# Fitting a minibinder to a GFA family protein

How do you hold on to a surface where greasy patches lie right beside charges? Burying nonpolar side chains is rewarding, but burying a charge without a partner is costly. That is the problem posed by our target, a GFA family protein from Myxococcia, and we approach it with a helical minibinder of 77 residues. The complexes are computer models, and every binding outcome is a prediction drawn from them, not a measurement.

Target sequence: MVTGSCLCGGVAFEIDGRLSPIQYCHATRCRKATGSAFAAELVALASAFRWTRGETLVTTYEAPMLREPPIYRHSFCRVCGSSLPVALDGTDFVVLHAGALDGELETRPFRHIFVAQRAPWHTITDDMPQFEEHDAADKRLSRKRQR

Starting binder: MKIDFEKYKDPKELLELFEKLVEEIEIKGEKINSKEFEKLMDIGDIIKERIKDLDGEIRKEIIRYLETEIFSLVYIV

Structure prediction before any mutation:
Amino acid sequence: MVTGSCLCGGVAFEIDGRLSPIQYCHATRCRKATGSAFAAELVALASAFRWTRGETLVTTYEAPMLREPPIYRHSFCRVCGSSLPVALDGTDFVVLHAGALDGELETRPFRHIFVAQRAPWHTITDDMPQFEEHDAADKRLSRKRQR
Amino acid sequence: MKIDFEKYKDPKELLELFEKLVEEIEIKGEKINSKEFEKLMDIGDIIKERIKDLDGEIRKEIIRYLETEIFSLVYIV
């Protein structure tokens, strides 16, 4: 079980279940929502997630659709602005930014996505796989196991 | 649903099962649900254990492949 909170402490939550690995999303919307070079994001099952404090302080912004569903949503504490978990529309998952989690995680960063939208002032220096947009989806359709 | 992992002792067989399930989810054209997610995660955990003695770089690449396959099904921007 892991816990998370906002900067002011007014909102808290817990996740009692699996966390995905962390992905670094370089999409413009992720950069603007976080004020960072990329969003460090992960998912958990919505059934494993609950608010433990201050749910009424959670505010959600819904961005206009850029391509197709799901609608991009960003939740935050209306007092301190900290990013908070939000339901991934049309799924059984919540998505969150890893910085909201307290303490140690067993999962680690594993990939970069939307690198075609990478901030022009940022250079990726790790060896994690890089996907230009949702190349993983395209690669899934053509990919077979190698011998 | 519960997979009988004693039936699948070879990591290659488990990888084939994993890839078959990923393909089935992709073909249906719907987002992965919680049951499918847990099933792929369970298979992935077993594969990770069965390959623990492989060369560190090869093991890392296999783990990254498994994680990419699962979370590309979950996280569609």
């Amino acid at each position: 079980m892991v816990t998370g909170s906002c900067l002011c402490g007014g909102v808290a939550f817990e996740i009692d279940g699996r966390l995905s690995p962390i992905q670094y999303c370089h999409a413009t919307r992720c950069r603007k929502a976080t004020g960072s070079a990329f969003a460090a994001e992960l998912v958990a099952l919505a059934s494993a997630f609950r608010w433990t404090r201050g749910e009424t302080l959670v505010t959600t912004y819904e961005a206009p659709m850029l391509r197709e569903p799901p609608i991009y949503r960003h939740s935050f504490c209306r007092v301190c602005g900290s990013s908070l978990p939000v339901a991934l529309d049309g799924t059984d998952f919540v998505v969150l930014h890893a910085g909201a989690l307290d303490g140690e995680l067993e999962t680690r960063p594993f990939r970069h996505i939307f690198v075609a939208q990478r901030a022009p002032w940022h250079t990726i220096t790790d060896d994690m796989p890089q996907f230009e947009e949702h190349d993983a989806a395209d690669k899934r359709l053509s990919r077979k196991r190698q011998r | 649903m519960k997979i009988d992992f004693e039936k699948y002792k070879d990591p290659k067989e488990l990888l084939e099962l994993f890839e078959k399930l990923v393909e089935e989810i992709e073909i249906k054209g719907e987002k992965i649900n919680s049951k499918e997610f847990e099933k792929l995660m369970d298979i992935g955990d077993i594969i990770k254990e069965r390959i623990k003695d492989l060369d560190g770089e090869i093991r890392k690449e296999i783990i990254r492949y498994l994680e990419t396959e699962i979370f590309s099904l979950v996280y569609i921007v």

At the outset, the binder's helix 2 and the loop before it lie against target residues L45 and F93, while its acidic E38, D42 and D45 surround target R18. Helix 3 runs across target P21, V43, F110 and F131. Mutations always refer to the binder, and each variant is compared with the template, the best design so far.

## Helix 2 and the two ends of the binder

We begin with I32T+E38R, and predicted affinity is lower. In the loop, threonine only grazes target F93, where isoleucine sat snugly. On helix 2, arginine puts a positive charge where glutamate paired with target R18, and the neighbouring salt bridge from binder D42 goes too. Either mutation could be responsible. We keep the starting design.

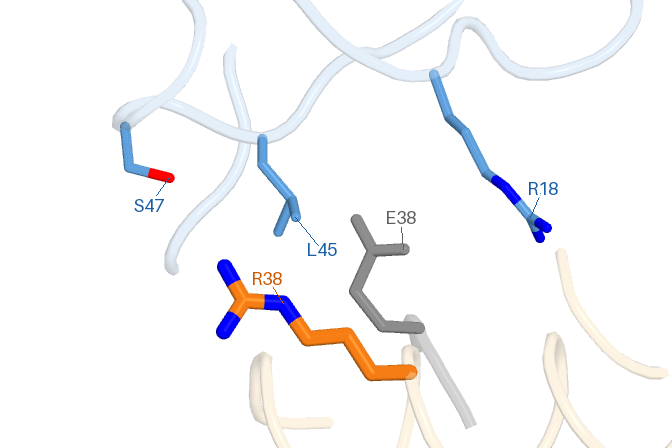
E38R near target R18, L45 and S47, with the old side chain in gray, the new one in orange and target residues in blue. Dashes in these pictures mark polar contacts in a single prediction; the text goes by what most predictions agree on, which may be fewer bonds.

E67S+V77Q is predicted to improve binding. On helix 3, serine keeps the contact with target F110 but lets go of P21, and removing a charge beside these nonpolar rings may help. The terminal glutamine leaves target R29 and just brushes P69, while binder Y75 settles against target L88. We cannot divide the credit, and both mutations enter the template.

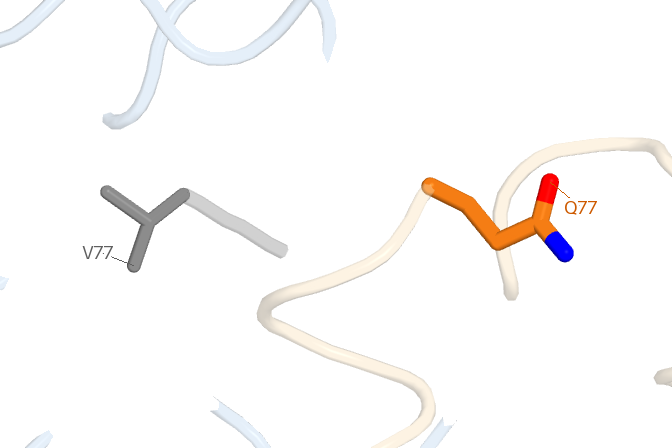
V77Q, with the old binder laid onto the new pose and no target residue near enough to draw.

With E26D+I76G, predicted affinity is about the same. The shorter acid on helix 1 loses its salt bridge to target R143, and glycine in the tail gives up most of isoleucine's contact with target H134 and A136. In this pose those contacts seem to count for little. The template stands.

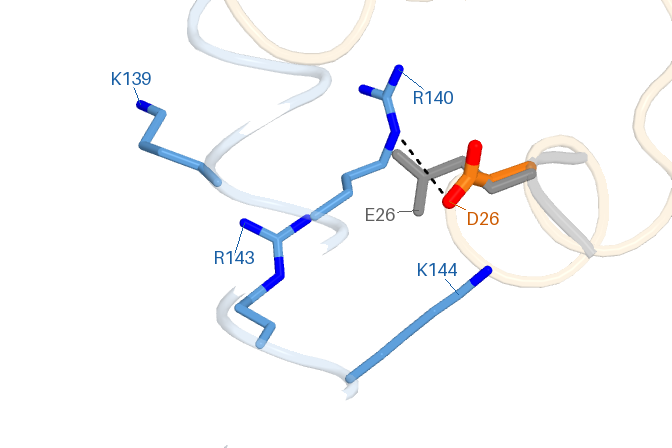
E26D with target K139, R140, R143 and K144.

F37L+D42E is predicted to diminish binding greatly. In the template, F37 on helix 2 lies against target L45 and F93, and D42 pairs with target R18. Both substitutions look conservative, yet the model cannot place this binder reliably, so we have no new contacts to read. We set it aside.

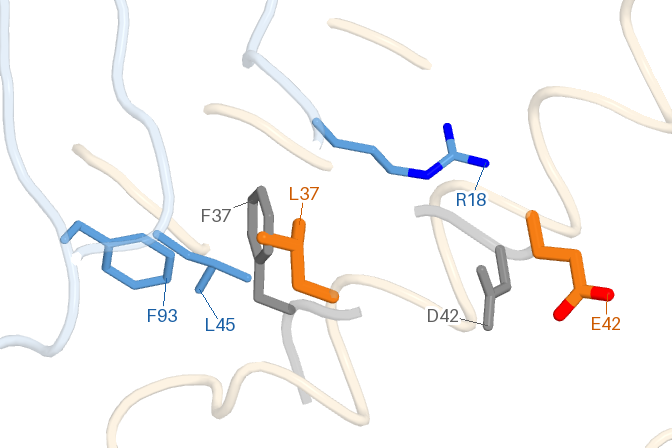
F37L+D42E with target R18, L45 and F93.

E19D+F37I is also far inferior by the score. Position 19 on helix 1 has almost no contact either way. Isoleucine at 37 still meets target F93 but misses L45, and binder I32 and E38 lose their holds on target F93 and R18. Two rejected variants now lack F37, which suggests that its broad ring supports this whole patch.

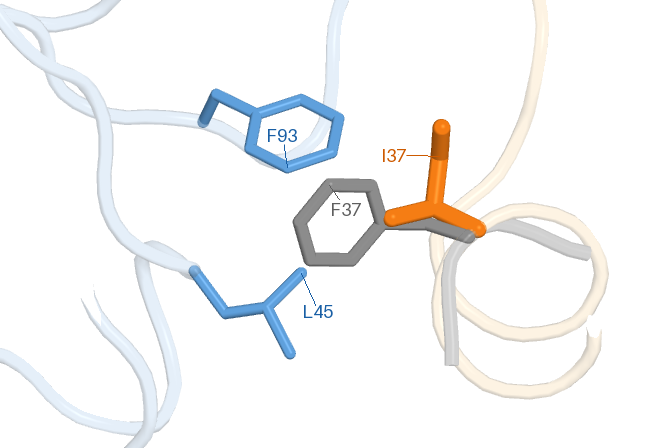
F37I with target L45 and F93.

## Helix 3 and its neighbours

For I32T+E69Y, predicted affinity is much lower. Threonine again leaves target F93. On helix 3, tyrosine trades salt bridges with target K139 and R143 for a hydrogen bond to R140. The binder shifts, losing the R64 salt bridge to target D127 and the T68 contact with target F131. With so much moving, the cause stays open, and the template is unchanged.

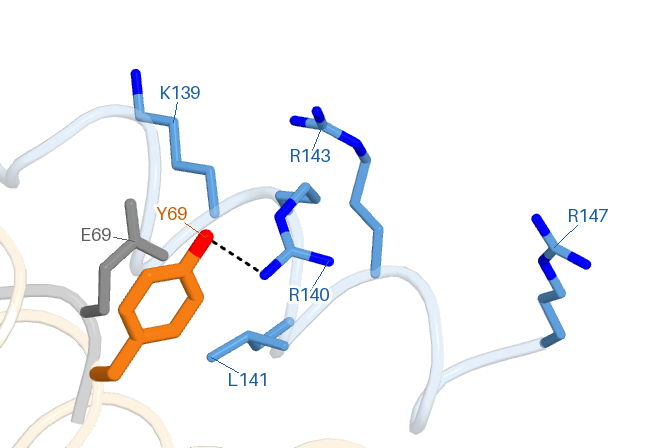
E69Y with target K139, R140, L141, R143 and R147.

R64W+F71M, both on helix 3, is predicted to boost binding. Tryptophan gives up arginine's salt bridge and hydrogen bond to target D127, but still covers D127, M128 and P129 and now reaches F110. Methionine touches the same target residues as phenylalanine: S20, P21, V43 and F110. Helix 2 gains contacts with target S20 and P21, although E38 loses its salt bridge. Broader nonpolar packing plausibly outweighs the lost charge pairs, and this pair becomes part of the template.

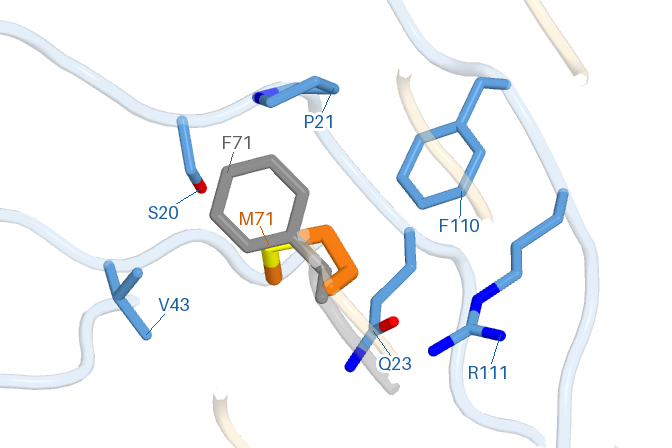
F71M with target S20, P21, Q23, V43, F110 and R111.

N33Q+E69L leaves the score essentially level. Loop residue 33 loses a faint contact with target D92, while leucine at 69 rests against target R140. The glutamate it replaces hardly touches the target in this template, so there may be little to lose. Neither mutation is kept.

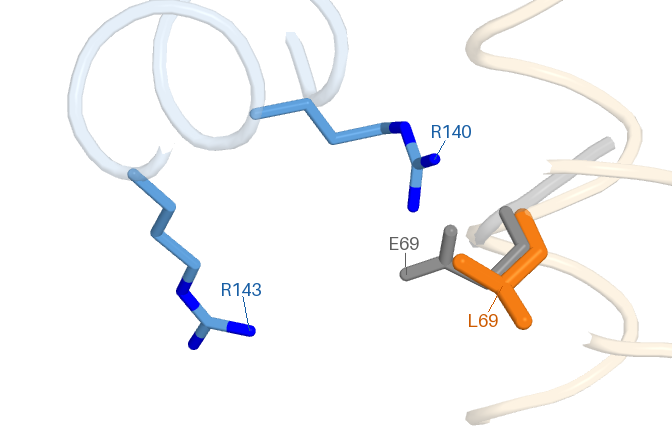
E69L with target R140 and R143.

Nor does E26Q+E61L make an appreciable difference to predicted affinity. Glutamine drops the salt bridge to target K139, and leucine on helix 3 finds no lasting partner where glutamate skimmed target Q146. Exposed charge pairs compete with water, which may explain why this one is expendable. The template stays.

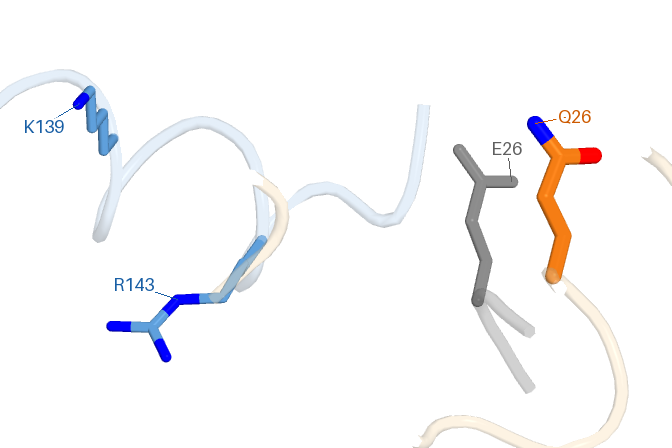
E26Q with target K139 and R143.

N33Y+Y65E is predicted to impair binding. The new tyrosine reaches target F93, while glutamate on helix 3 abandons target Q146. The pose shifts, costing backbone hydrogen bonds to target D92 and R18, as well as the contact between binder M71 and target V43. The added aromatic contact apparently cannot compensate, and we drop the pair.

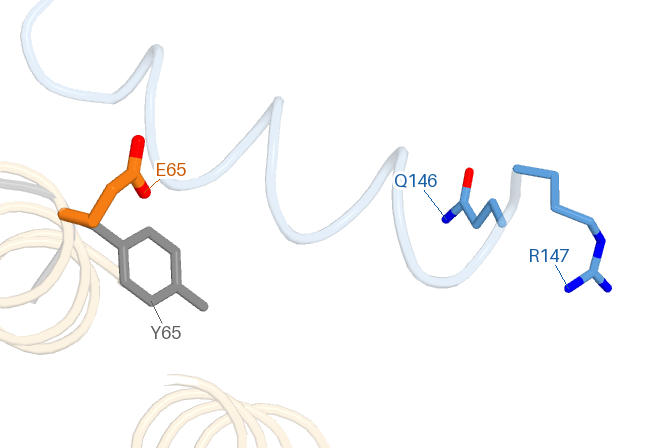
Y65E with target Q146 and R147.

With M41Q+T68W, predicted affinity is far lower. In the template, M41 on helix 2 lies against target R18 and P21, and T68 on helix 3 against target F131. Glutamine adds polarity to one site and tryptophan considerable bulk to the other. Either could disturb the fit, but no dependable pose emerges to tell us which. The variant is discarded.

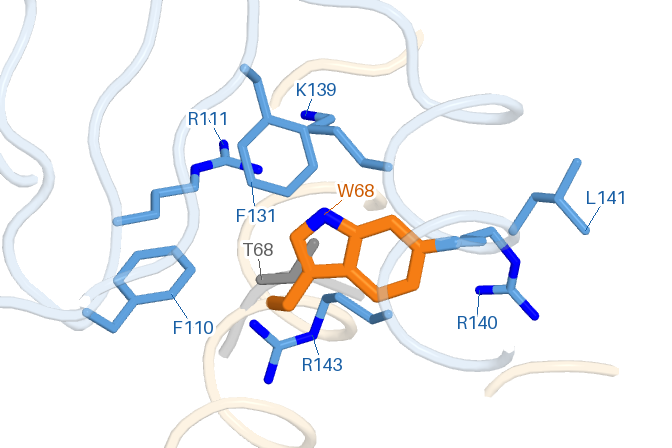
T68W with target F110, R111, F131 and nearby K139, R140 and R143.

## The start of helix 2, the end of helix 3 and the tail

S34A+S67D scores about as well as the template, and we do not adopt it. Alanine at the start of helix 2 keeps serine's contacts with target L45 and D92, including the backbone hydrogen bond, so the hydroxyl appears dispensable. Aspartate at 67 touches target P21 and F110 just as serine does. Charge alone is therefore an incomplete explanation for the earlier gain with E67S+V77Q.

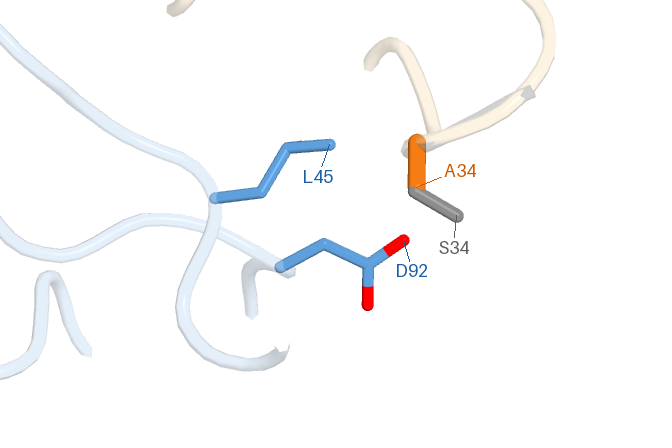
S34A with target L45 and D92.

S34A+Y75Q is superior by the score. Alanine again preserves its contacts, while glutamine in the tail releases target L88 and stays against H134. The binder reseats itself: F37 reaches target V43 as M71 leaves it, E38 regains target R18, and S72 forms a hydrogen bond to target R111. Since the previous S34A variant was neutral, Y75Q is the likelier cause, though it is not tested alone. Both go into the template.

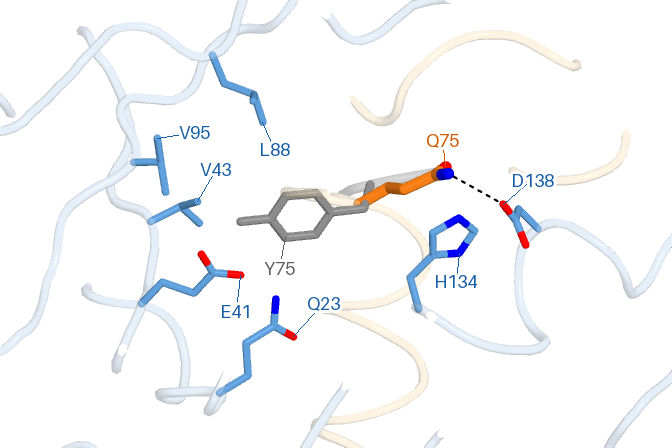
Y75Q with target Q23, E41, V43, L88, V95, H134 and D138.

Predicted affinity holds steady with E19K+S72N. Position 19 has no stable contact, whichever charge it carries. Asparagine near the end of helix 3 retains serine's hydrogen bond to target R111 and adds a contact with A136. Either small polar residue seems adequate, and the template remains.

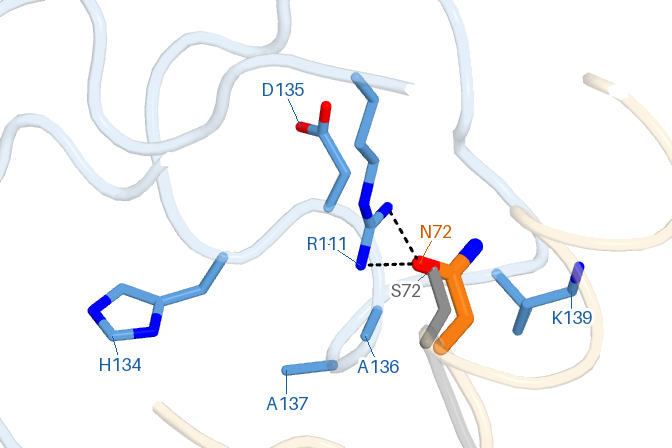
S72N with target R111, H134, A136 and their neighbours.

T68S+I76G is predicted to diminish binding, and is not kept. Serine only skims target F131. Glycine removes an isoleucine that now nestles against target E41, L42, V43 and V95, and binder Q77 also loses target F114. Recall that I76G was tolerated when the tail lay elsewhere. The value of a side chain seems to depend on the pose around it.

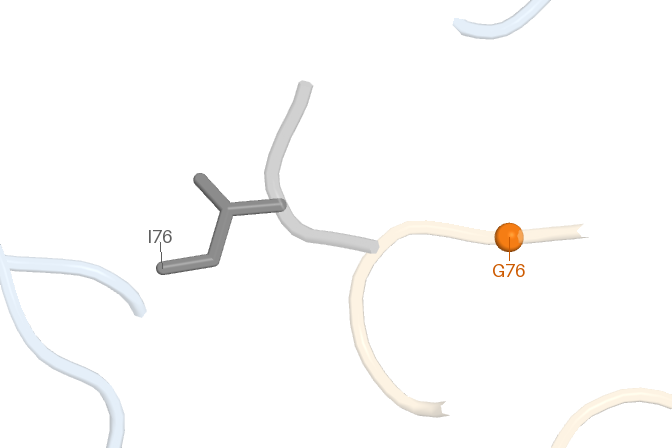
I76G, with the old binder laid onto the new pose and no target residue within drawing range.

I32E+I76L is predicted to impair binding severely. Leucine keeps most of the tail's contacts, exchanging target L42 for Q23. Glutamate at 32, however, leaves target F93 and lies near the acidic D92, and contacts with target R18, S20 and P21 also fall away. I32E is the more obvious suspect, though leucine's different shape may contribute. We keep both isoleucines.

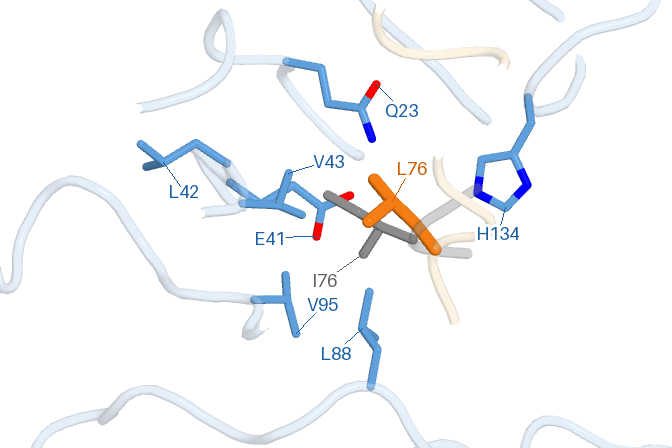
I76L with target Q23, E41, L42, V43, L88, V95 and H134.

For E26D+T68S, the score is virtually unchanged, as is the template. Aspartate rests on target R140 just as glutamate does, and serine again loosens the contact with target F131. That tolerance points to I76G as the main liability in T68S+I76G.

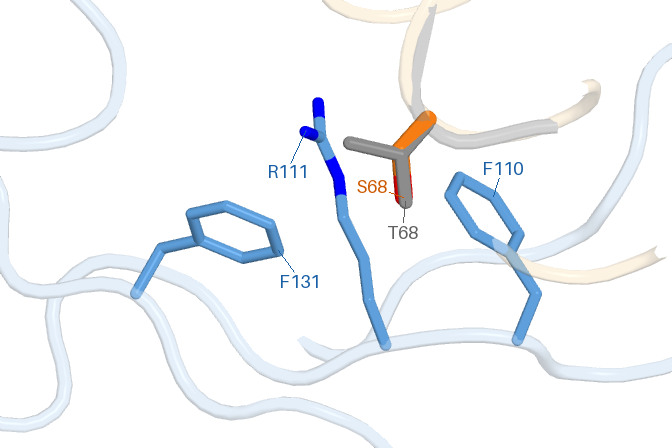
T68S with target F110, R111 and F131.

N33T+S72N is predicted neither to improve nor to impair binding. Threonine stays at the fringe of target D92, and asparagine maintains the hydrogen bond to target R111. Helix 1 picks up contacts with target R140 and L141 to no evident benefit, so we leave the template alone.

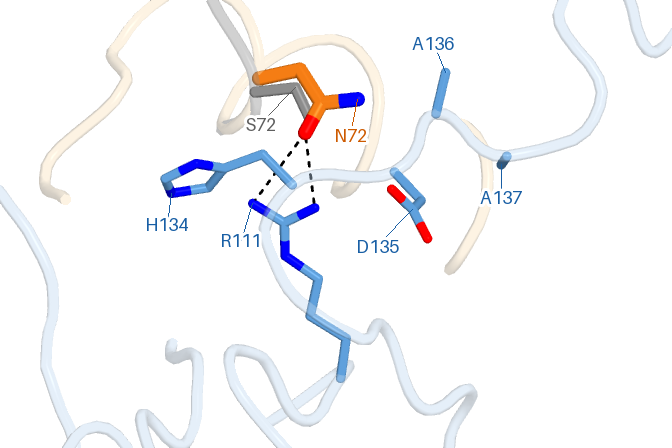
S72N with target R111, H134, D135, A136 and A137.

T68S+S72N likewise gives about the same predicted affinity and is not adopted. Serine has only light contact with target F131, while asparagine still bonds to target R111. Around target R18, binder M41 gains a backbone hydrogen bond and E38 loses its salt bridge, changes that may offset each other.

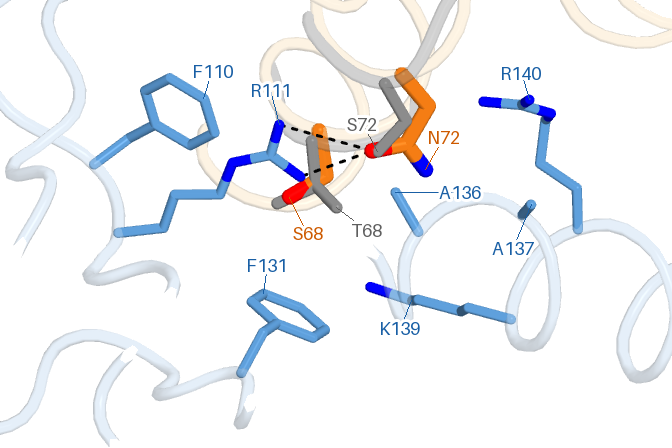
T68S+S72N with target F110, R111, F131, A136 and their neighbours.

## The whole interface

The best design overall carries S34A+R64W+E67S+F71M+Y75Q+V77Q. Its predicted affinity is much higher than that of the starting binder, and its interface is modelled with confidence.

Final binder: MKIDFEKYKDPKELLELFEKLVEEIEIKGEKINAKEFEKLMDIGDIIKERIKDLDGEIRKEIIWYLSTEIMSLVQIQ

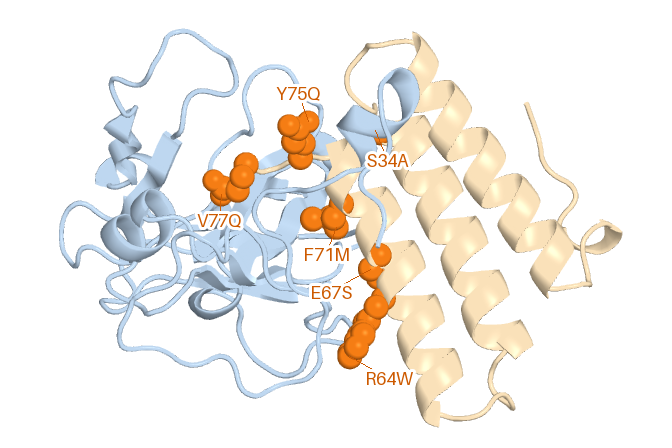
The final complex, with the target in pale blue, the binder in pale orange and side chains that differ from the start as orange spheres.

So what does this target want? Remembering that the mutations come in pairs, the predictions favor a spread of nonpolar anchors. Binder I32 and the aromatic F37 cover target F93, with F37 also reaching V43. M41 and M71 meet target P21, W64 spans target F110, M128 and P129, and I76 fills the patch around target V43 and V95.

Polar groups complete the fit. The favored design keeps acids at 38, 42 and 45 around target R18, a small hydrogen-bonding residue at 72 for target R111, and glutamines at 75 and 77, the latter bonding to target R29 and E41. Small side chains suit 34, 67 and 68, while 19 and 26 tolerate changes of charge.

The predictions argue against polar residues at 32, aliphatic replacements for F37, and glycine at 76 once the tail is seated. On thinner evidence, they also discourage a positive charge facing target R18, glutamine at 41 and a bulky ring at 68.